# Fitting a nanobody to a greasy patch with charged edges

How do you cover an oily surface without offending the charges around it? The target is the PIN-family toxin component of a toxin-antitoxin system from a Chlorobiales bacterium. Its largely helical site mixes hydrophobic side chains with glutamates and lysines, which are costly to strip of water unless they find polar partners.

The binder is a nanobody, numbered sequentially like the target rather than by an antibody scheme. All structures here are models, and every outcome is computed from them, not measured.

Target: MKNYQIVVDTNVVISGVRSKDGASALLLERIGQANFTLNISIQLFLEYEEKLHEKTNLEKDEIEKLLAFIFGHATIYESVTRRRPLLSDADDEMIAELALEAKCDAIVTYNKRHFKEIEKFGIEVLNAKECLQQIGVIT

Starting nanobody: EVQLVESGGGQVETGGSLRLSCQASGSTSSLSMMAWFRQRPGKEREFVATIFGSTGVTTYGSSVKGRFTISRDNAKSTVYLQMNSLKPEDTAVYYCYASEGTEESWGQGTQVTVSS

Folding the sequences together gives this model.
């Protein structure tokens, strides 16, 4: 069975760290446990690291352990081909370009409005709860 | 700014071993992570291994896990890639990578060729 291919926006990672009982946290816990594959680029990794330092109280070693866990279970892209802009925000464009390059089934984000233009390429735009429902982890 | 120089590449037979080195110079005191990527003929550059700066935690790409080992010598500002049980599909240019915050650096690459 083909795993569900996703890209996770940084705000979902931050939410999962800041609220241990929520859908974002559950999604992060299920990385590596089947039902989906995370796709990440170096640029997205650098944004994760930056925002984890800025917006959470995790210590440096805790951030490094989380990132190493993600790297060990994700498909990693050194870079993605820049395309003509589809979106107005450069950080959102990076996520959209990765999702296109990886031929993902979904982008998981709390800023769904920002990714509306990508849906025409057959990529769903879901929040963490919707993603968990899609992959059968919750009802 | 960090400058990275790879060495240790060469030609080896299937089943053999090589050890790559990546020497970092410049402002190296706060590197977040160092990594190896490779570019096989006709393919995009792909992740091989990483080592994180403060914890020393390592992670490997699935195609090399169990055969390759990344390590570092902080006194020499050097990261190593020990490559064992080499296969022809490991033939590639191997690139050293380092990041510190938002800055990233790449080495020039070193060729590894694994013959039958």
């Amino acid at each position: 069975m083909k795993n569900y291919q996703i890209v996770v926006d940084t705000n979902v990672v931050i939410s999962g760290v800041r609220s241990k009982d929520g859908a974002s946290a559950l999604l992060l816990e299920r990385i590596g446990q089947a039902n989906f594959t995370l796709n990440i680029s170096i640029q997205l990794f650098l944004e994760y690291e930056e925002k984890l330092h800025e917006k959470t109280n995790l210590e440096k070693d805790e951030i490094e352990k989380l990132l190493a866990f993600i790297f060990g279970h994700a498909t990693i892209y050194e870079s993605v081909t820049r395309r003509r802009p589809l979106l107005s925000d450069a950080d959102d464009e990076m996520i959209a370009e990765l999702a296109l390059e990886a031929k993902c089934d979904a982008i998981v984000t709390y800023n769904k409005r920002h990714f509306k233009e990508i849906e025409k390429f057959g990529i769903e735009v879901l929040n963490a709860k919707e993603c968990l429902q899609q992959i059968g982890v919750i009802t | 700014e960090v400058q990275l120089v790879e060495s240790g590449g060469g030609q080896v037979e299937t089943g053999g071993s090589l050890r790559l080195s990546c020497q970092a110079s410049g402002s190296t005191s706060s590197l977040s992570m160092m990594a190896w990527f490779r570019q096989r003929p006709g393919k995009e550059r792909e992740f091989v291994a990483t080592i994180f700066g403060s914890t020393g935690v390592t992670t490997y790409g699935s195609s090399v896990k169990g055969r390759f080992t990344i390590s570092r010598d902080n006194a020499k500002s050097t990261v190593y890639l020990q490559m064992n049980s080499l296969k022809p599909e490991d033939t590639a240019v191997y690139y050293c990578y380092a990041s510190e915050g938002t800055e990233e650096s790449w080495g020039q690459g070193t060729q590894v060729t694994v013959s039958s």

Each variant is built on, and compared with, the best so far: the working design.

## T102→R

Binder T102, in CDR3, only grazes target E50. What does a long, positive side chain do here?

Prediction: Binding is improved. R102 forms a salt bridge with E50, probably the main gain, and binder E104 now rests against target L46. Binder E44 also comes close to the like-charged target E101. T102→R is carried forward.

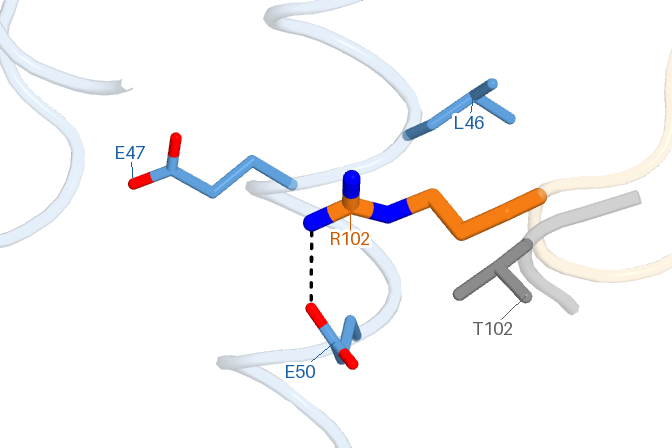
T102→R near target L46, E47 and E50, with the old side chain gray, the new one orange and target residues blue. Dashes in these pictures mark polar contacts in a single prediction; a bond that most other predictions lack is treated as absent in the text.

## S54→W/S99→W

Binder S54, in CDR2, touches target K60 and hydrogen-bonds to E64, while S99, in CDR3, brushes target L46. Is there room for two tryptophans?

Prediction: The variant scores far below the working design and has no reliable pose. Crowding is plausible, but either ring could be responsible.

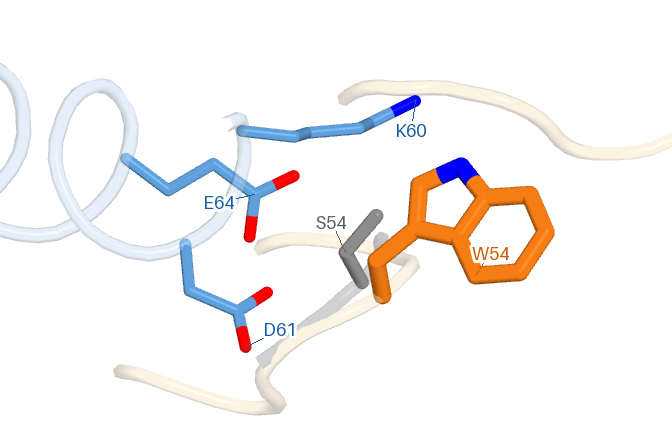
S54→W near target K60, D61 and E64, with the variant overlaid on the earlier pose.

## S54→R/E104→Q

Binder S54 sits by target K60 and E64, and E104, in CDR3, leans on target L46. What if both become more positive?

Prediction: The modelled interaction gets weaker. R54 gains a salt bridge to target D61 and keeps the backbone hydrogen bond to E64, but loses serine's side-chain bond. Q104 still touches L46. The two effects cannot be separated here.

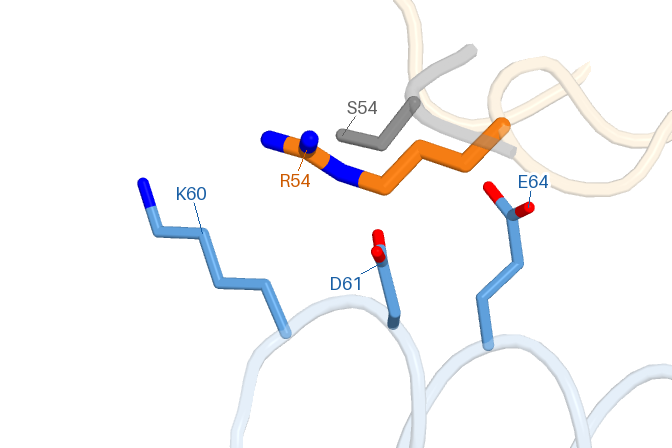
S54→R beside target K60, D61 and E64.

## V57→D/S99→N

Binder V57, in CDR2, lies against target A68, and S99 hardly reaches target L46. How do more polar replacements fare?

Prediction: The pair comes out ahead. D57 retains A68 and adds a salt bridge to target K65. N99 settles against L46 and hydrogen-bonds to target E49, and binder R102 also reaches L46. Both edits seem to pair up charged groups at the edge of the patch, and both are kept.

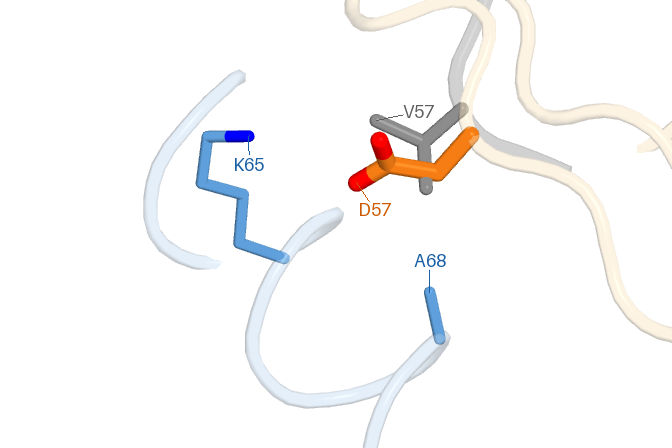
V57→D beside target K65 and A68.

## E104→Q

Binder E104 contacts target L46. Does its charge matter when changed alone?

Prediction: Binding is reduced. Q104 keeps the L46 contact, while binder R102 slips off target E47. The glutamate might help position CDR3, but the contacts offer no firm explanation.

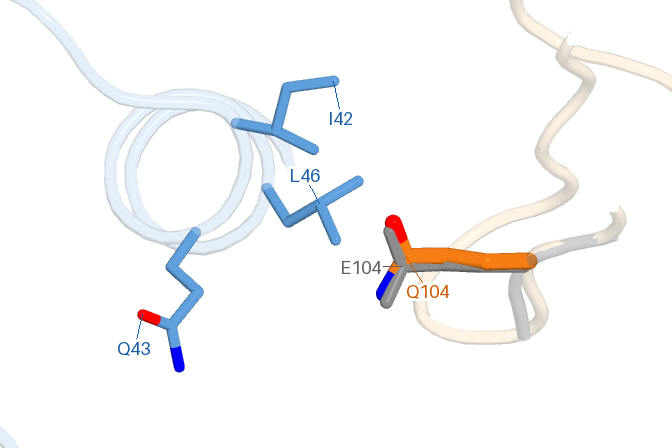
E104→Q near target I42, Q43 and L46.

## S54→R/N99→F

Binder S54 hydrogen-bonds to target E64, and N99 touches target L46 and bonds to E49. Can larger side chains take over?

Prediction: The modelled interaction gets much weaker. R54 lies along K60 and E64, keeping only the backbone bond. F99 touches L46 and E49 but cannot hydrogen-bond, which may leave that carboxylate poorly satisfied. Binder R102 also loses target L46 and E47, and T59 loses target F71.

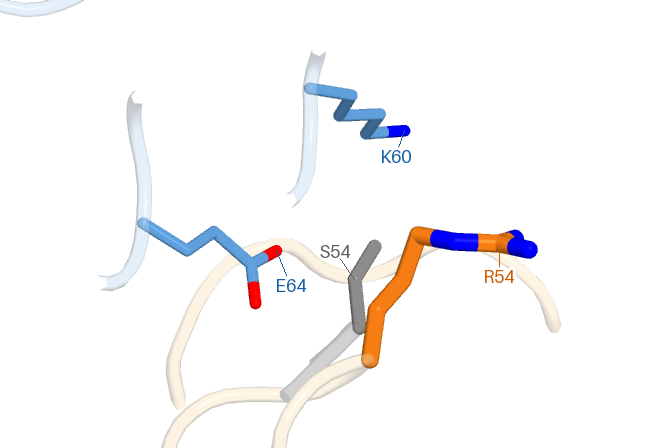
S54→R alongside target K60 and E64.

## S32→I/R102→V

Binder S32, in CDR1, hydrogen-bonds to target E49. R102 lies across target L46 and E47 and pairs with E50. Can hydrophobic groups substitute?

Prediction: The variant falls far behind, with no dependable pose. Each edit removes a partner for a target glutamate, a likely cost that cannot be assigned to just one.

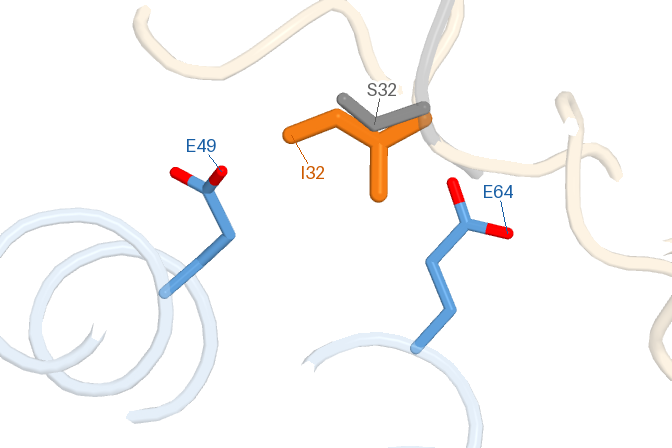
S32→I with target E49 and E64.

## S54→D/D57→R

Binder S54 bonds to target E64, while D57 pairs with target K65 and touches A68. What happens when these charges are rearranged?

Prediction: Binding is sharply reduced, and the model settles on no convincing pose. In the old arrangement, D54 would face E64 and R57 would face K65, so repulsion at either could be the cause.

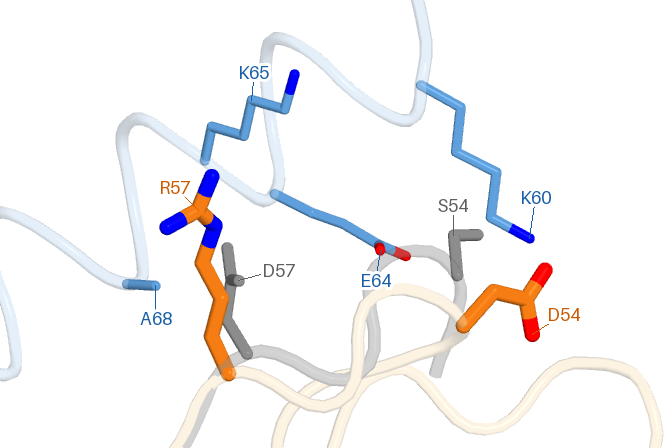
S54→D and D57→R near target K60, E64, K65 and A68.

## F52→E/N99→R

Binder F52, in CDR2, nestles among target F45, E64, L67 and A68, while N99 meets target L46 and E49. Will these positions take charges?

Prediction: The edits are very harmful, leaving the pose uncertain. Glutamate would bury a charge in mostly oily surroundings, and arginine may be too long for position 99.

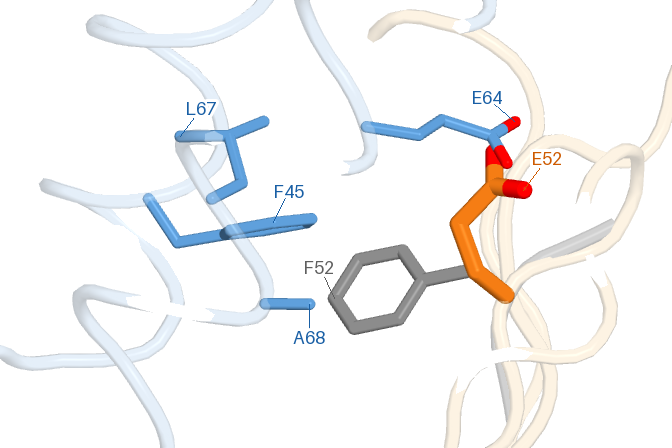
F52→E among target F45, E64, L67 and A68, with the variant overlaid on the earlier pose.

## D57→E

Binder D57 touches target A68 and forms a salt bridge with K65. Does an extra methylene matter?

Prediction: Binding is essentially unchanged. E57 touches both residues without the salt bridge, suggesting that this bridge is dispensable. Binder T59 gains contact with A68, and S54 loses its side-chain bond to target E64. The working design keeps D57.

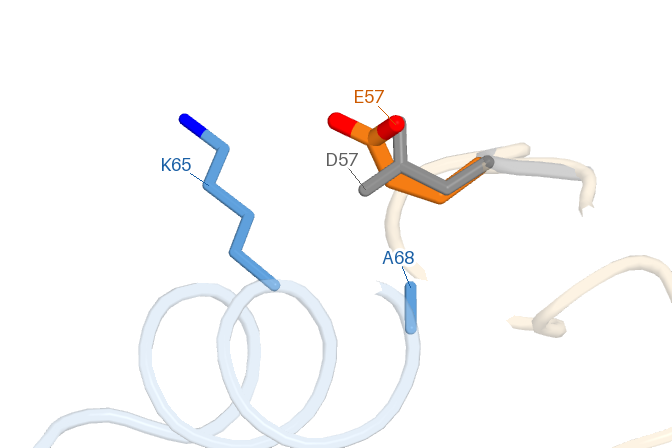
D57→E beside target K65 and A68.

## F52→I/Y97→R

Binder F52 covers target F45, E64, L67 and A68, and Y97, in CDR3, rests on target I42. Are the rings replaceable?

Prediction: This variant scores far below the working design, without a trustworthy pose. Isoleucine offers less surface and arginine brings charge to a hydrophobic contact, so either could spoil the fit.

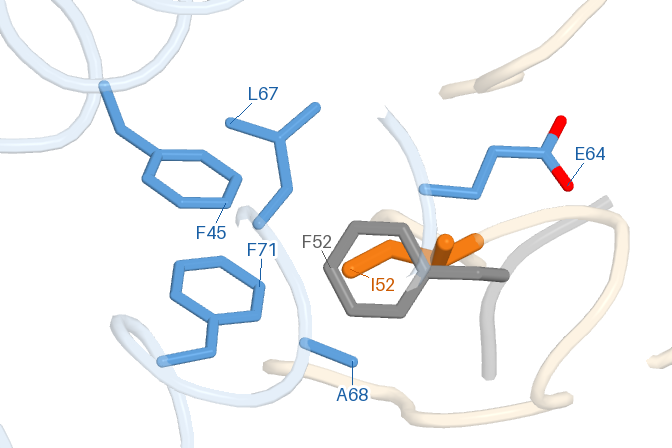
F52→I among target F45, E64, L67, A68 and F71.

## N99→S/R102→S

Binder N99 and R102 both touch target L46 and engage E49 and E50, respectively. Are serines enough?

Prediction: The modelled interaction gets far weaker. S99 only skims target F45 and L46, and S102 makes no lasting contact. Serine appears too short to reach the glutamates.

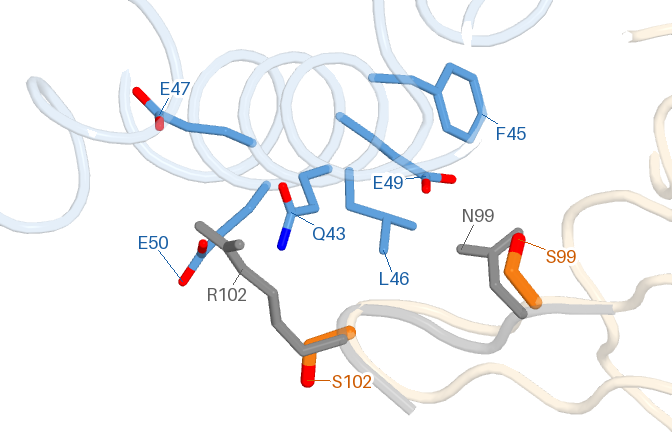
N99→S and R102→S facing target Q43, F45, L46, E47, E49 and E50.

## N99→M

Binder N99 combines contact with target L46 and a hydrogen bond to E49. How does a flexible hydrophobe compare?

Prediction: This single edit is strongly harmful, and no clear pose emerges. Together with the other variants at 99, it suggests a need for a compact polar group long enough to reach E49.

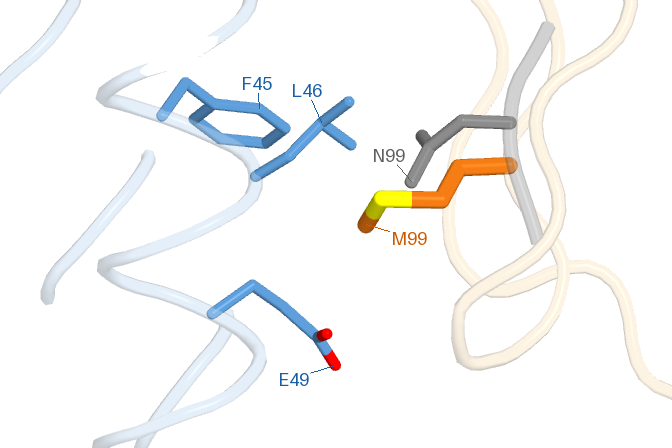
N99→M near target F45, L46 and E49.

## S30→T/R102→H

Binder S30, in CDR1, just brushes target K60, and R102 spans target L46, E47 and E50. Can threonine and histidine stand in?

Prediction: Binding is greatly reduced. T30 has no stable contact, and H102 touches E50 without a salt bridge. Binder N99 loses its bond to target E49, and M33 leaves target F71. The shorter, mostly neutral histidine is the likelier cause, though it is not tested alone.

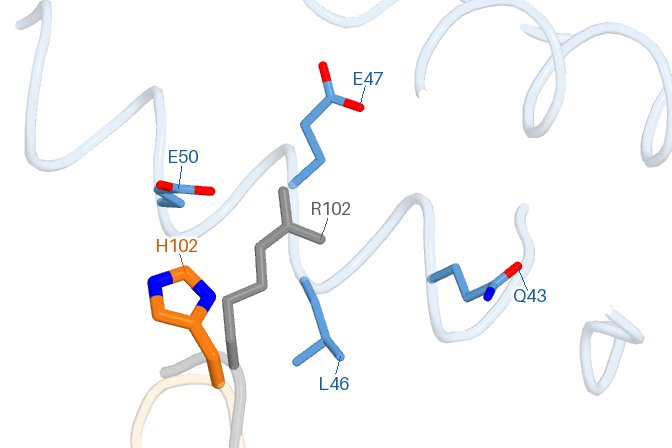
R102→H near target Q43, L46, E47 and E50.

## F52→R

Binder F52 sits against target F45, E64, L67 and A68. Could arginine use the nearby acids?

Prediction: The variant comes out behind, in a different pose. R52 forms a salt bridge with target E49 and touches E50, which apparently does not repay the lost aromatic packing.

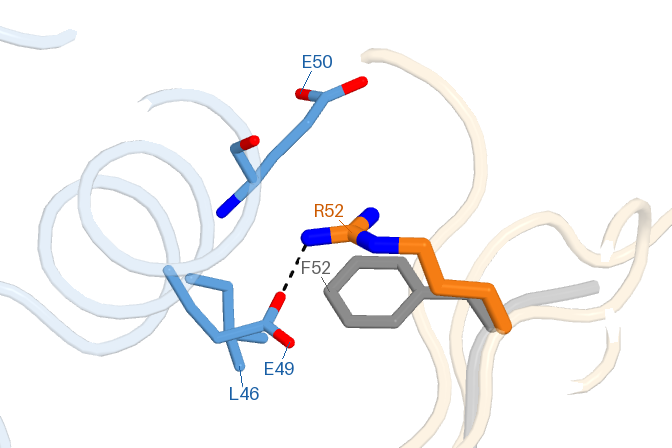
F52→R near target L46, E49 and E50, with the old binder overlaid on the new pose.

## S54→R/E100→R

Binder S54 hydrogen-bonds to target E64, whereas E100, in CDR3, has no consistent partner. What do two arginines do?

Prediction: Binding is improved, and both edits are kept. R54 lies against E64, retaining the backbone bond, and against K60 despite their like charges. R100 has no steady contact either. Binder T50 replaces F47 against target F71, and R102 loses target E47.

These contacts do not explain the gain. Extra positive charge may suit the acidic surface, but S54→R also appears in two weaker variants, and neither edit is isolated.

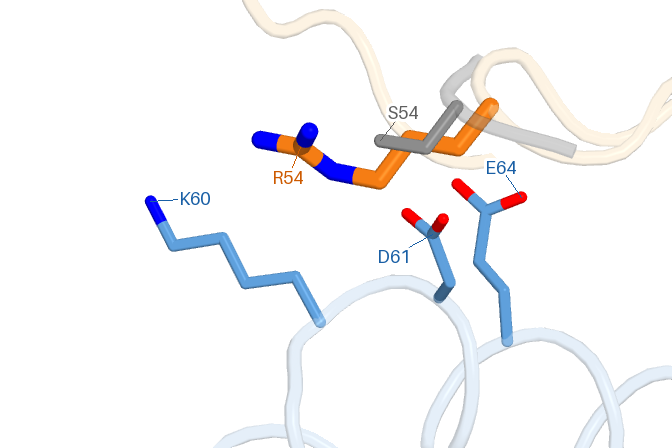
S54→R near target K60, D61 and E64.

## Y97→V

Binder Y97 rests on target I42. Will a smaller hydrophobe serve?

Prediction: The variant scores far below the working design. V97 still touches I42, but binder N99 loses its bond to target E49 and E104 leaves target L46. Gains elsewhere, including a salt bridge from binder R45 to target E78, do not compensate. Tyrosine's bulk may hold CDR3 in place.

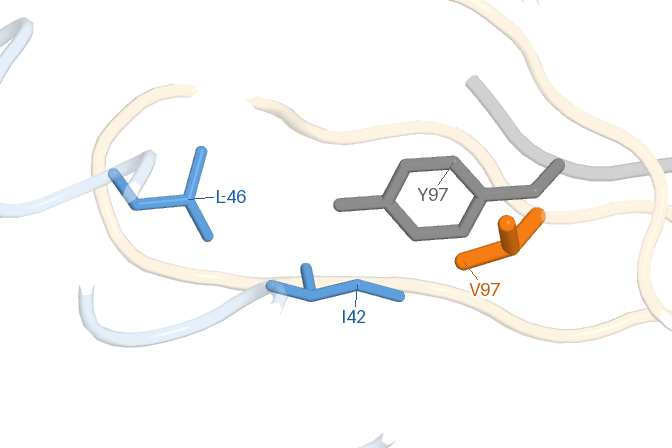
Y97→V near target I42 and L46.

## What this target wants

The best design carries S54→R/V57→D/S99→N/E100→R/T102→R. Its modelled interface is confident, and it comes out far ahead of the start in the prediction.

Final nanobody: EVQLVESGGGQVETGGSLRLSCQASGSTSSLSMMAWFRQRPGKEREFVATIFGRTGDTTYGSSVKGRFTISRDNAKSTVYLQMNSLKPEDTAVYYCYANRGREESWGQGTQVTVSS

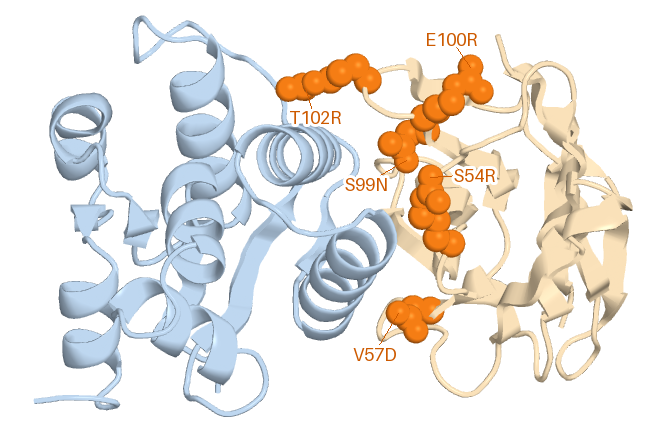
The final complex, with the target pale blue, the binder pale orange and side chains that differ from the start as orange spheres.

The predictions favor an aromatic core, with binder F52 against target F45, L67, A68 and F71, and Y97 on target I42. Unedited framework residues F37, R45, F47 and W106 extend the interface over target I42, I76 and E78.

Around that core, they favor well-matched polar groups: binder R102 reaching target E50, compact N99 bonding to E49 alongside S32, and the binder's 54–55 segment holding target E64. Position 57 accepts either acid beside target K65, and 104 prefers glutamate to glutamine. The arginines at 54 and 100 are supported only as a pair.

The changes to avoid, according to these models, are replacing the rings at 52 or 97, putting bulky groups at 99, shortening 102, and setting an acid at 54 together with a base at 57. A new salt bridge is no guarantee of better predicted binding when it costs packing or hydrogen bonds elsewhere.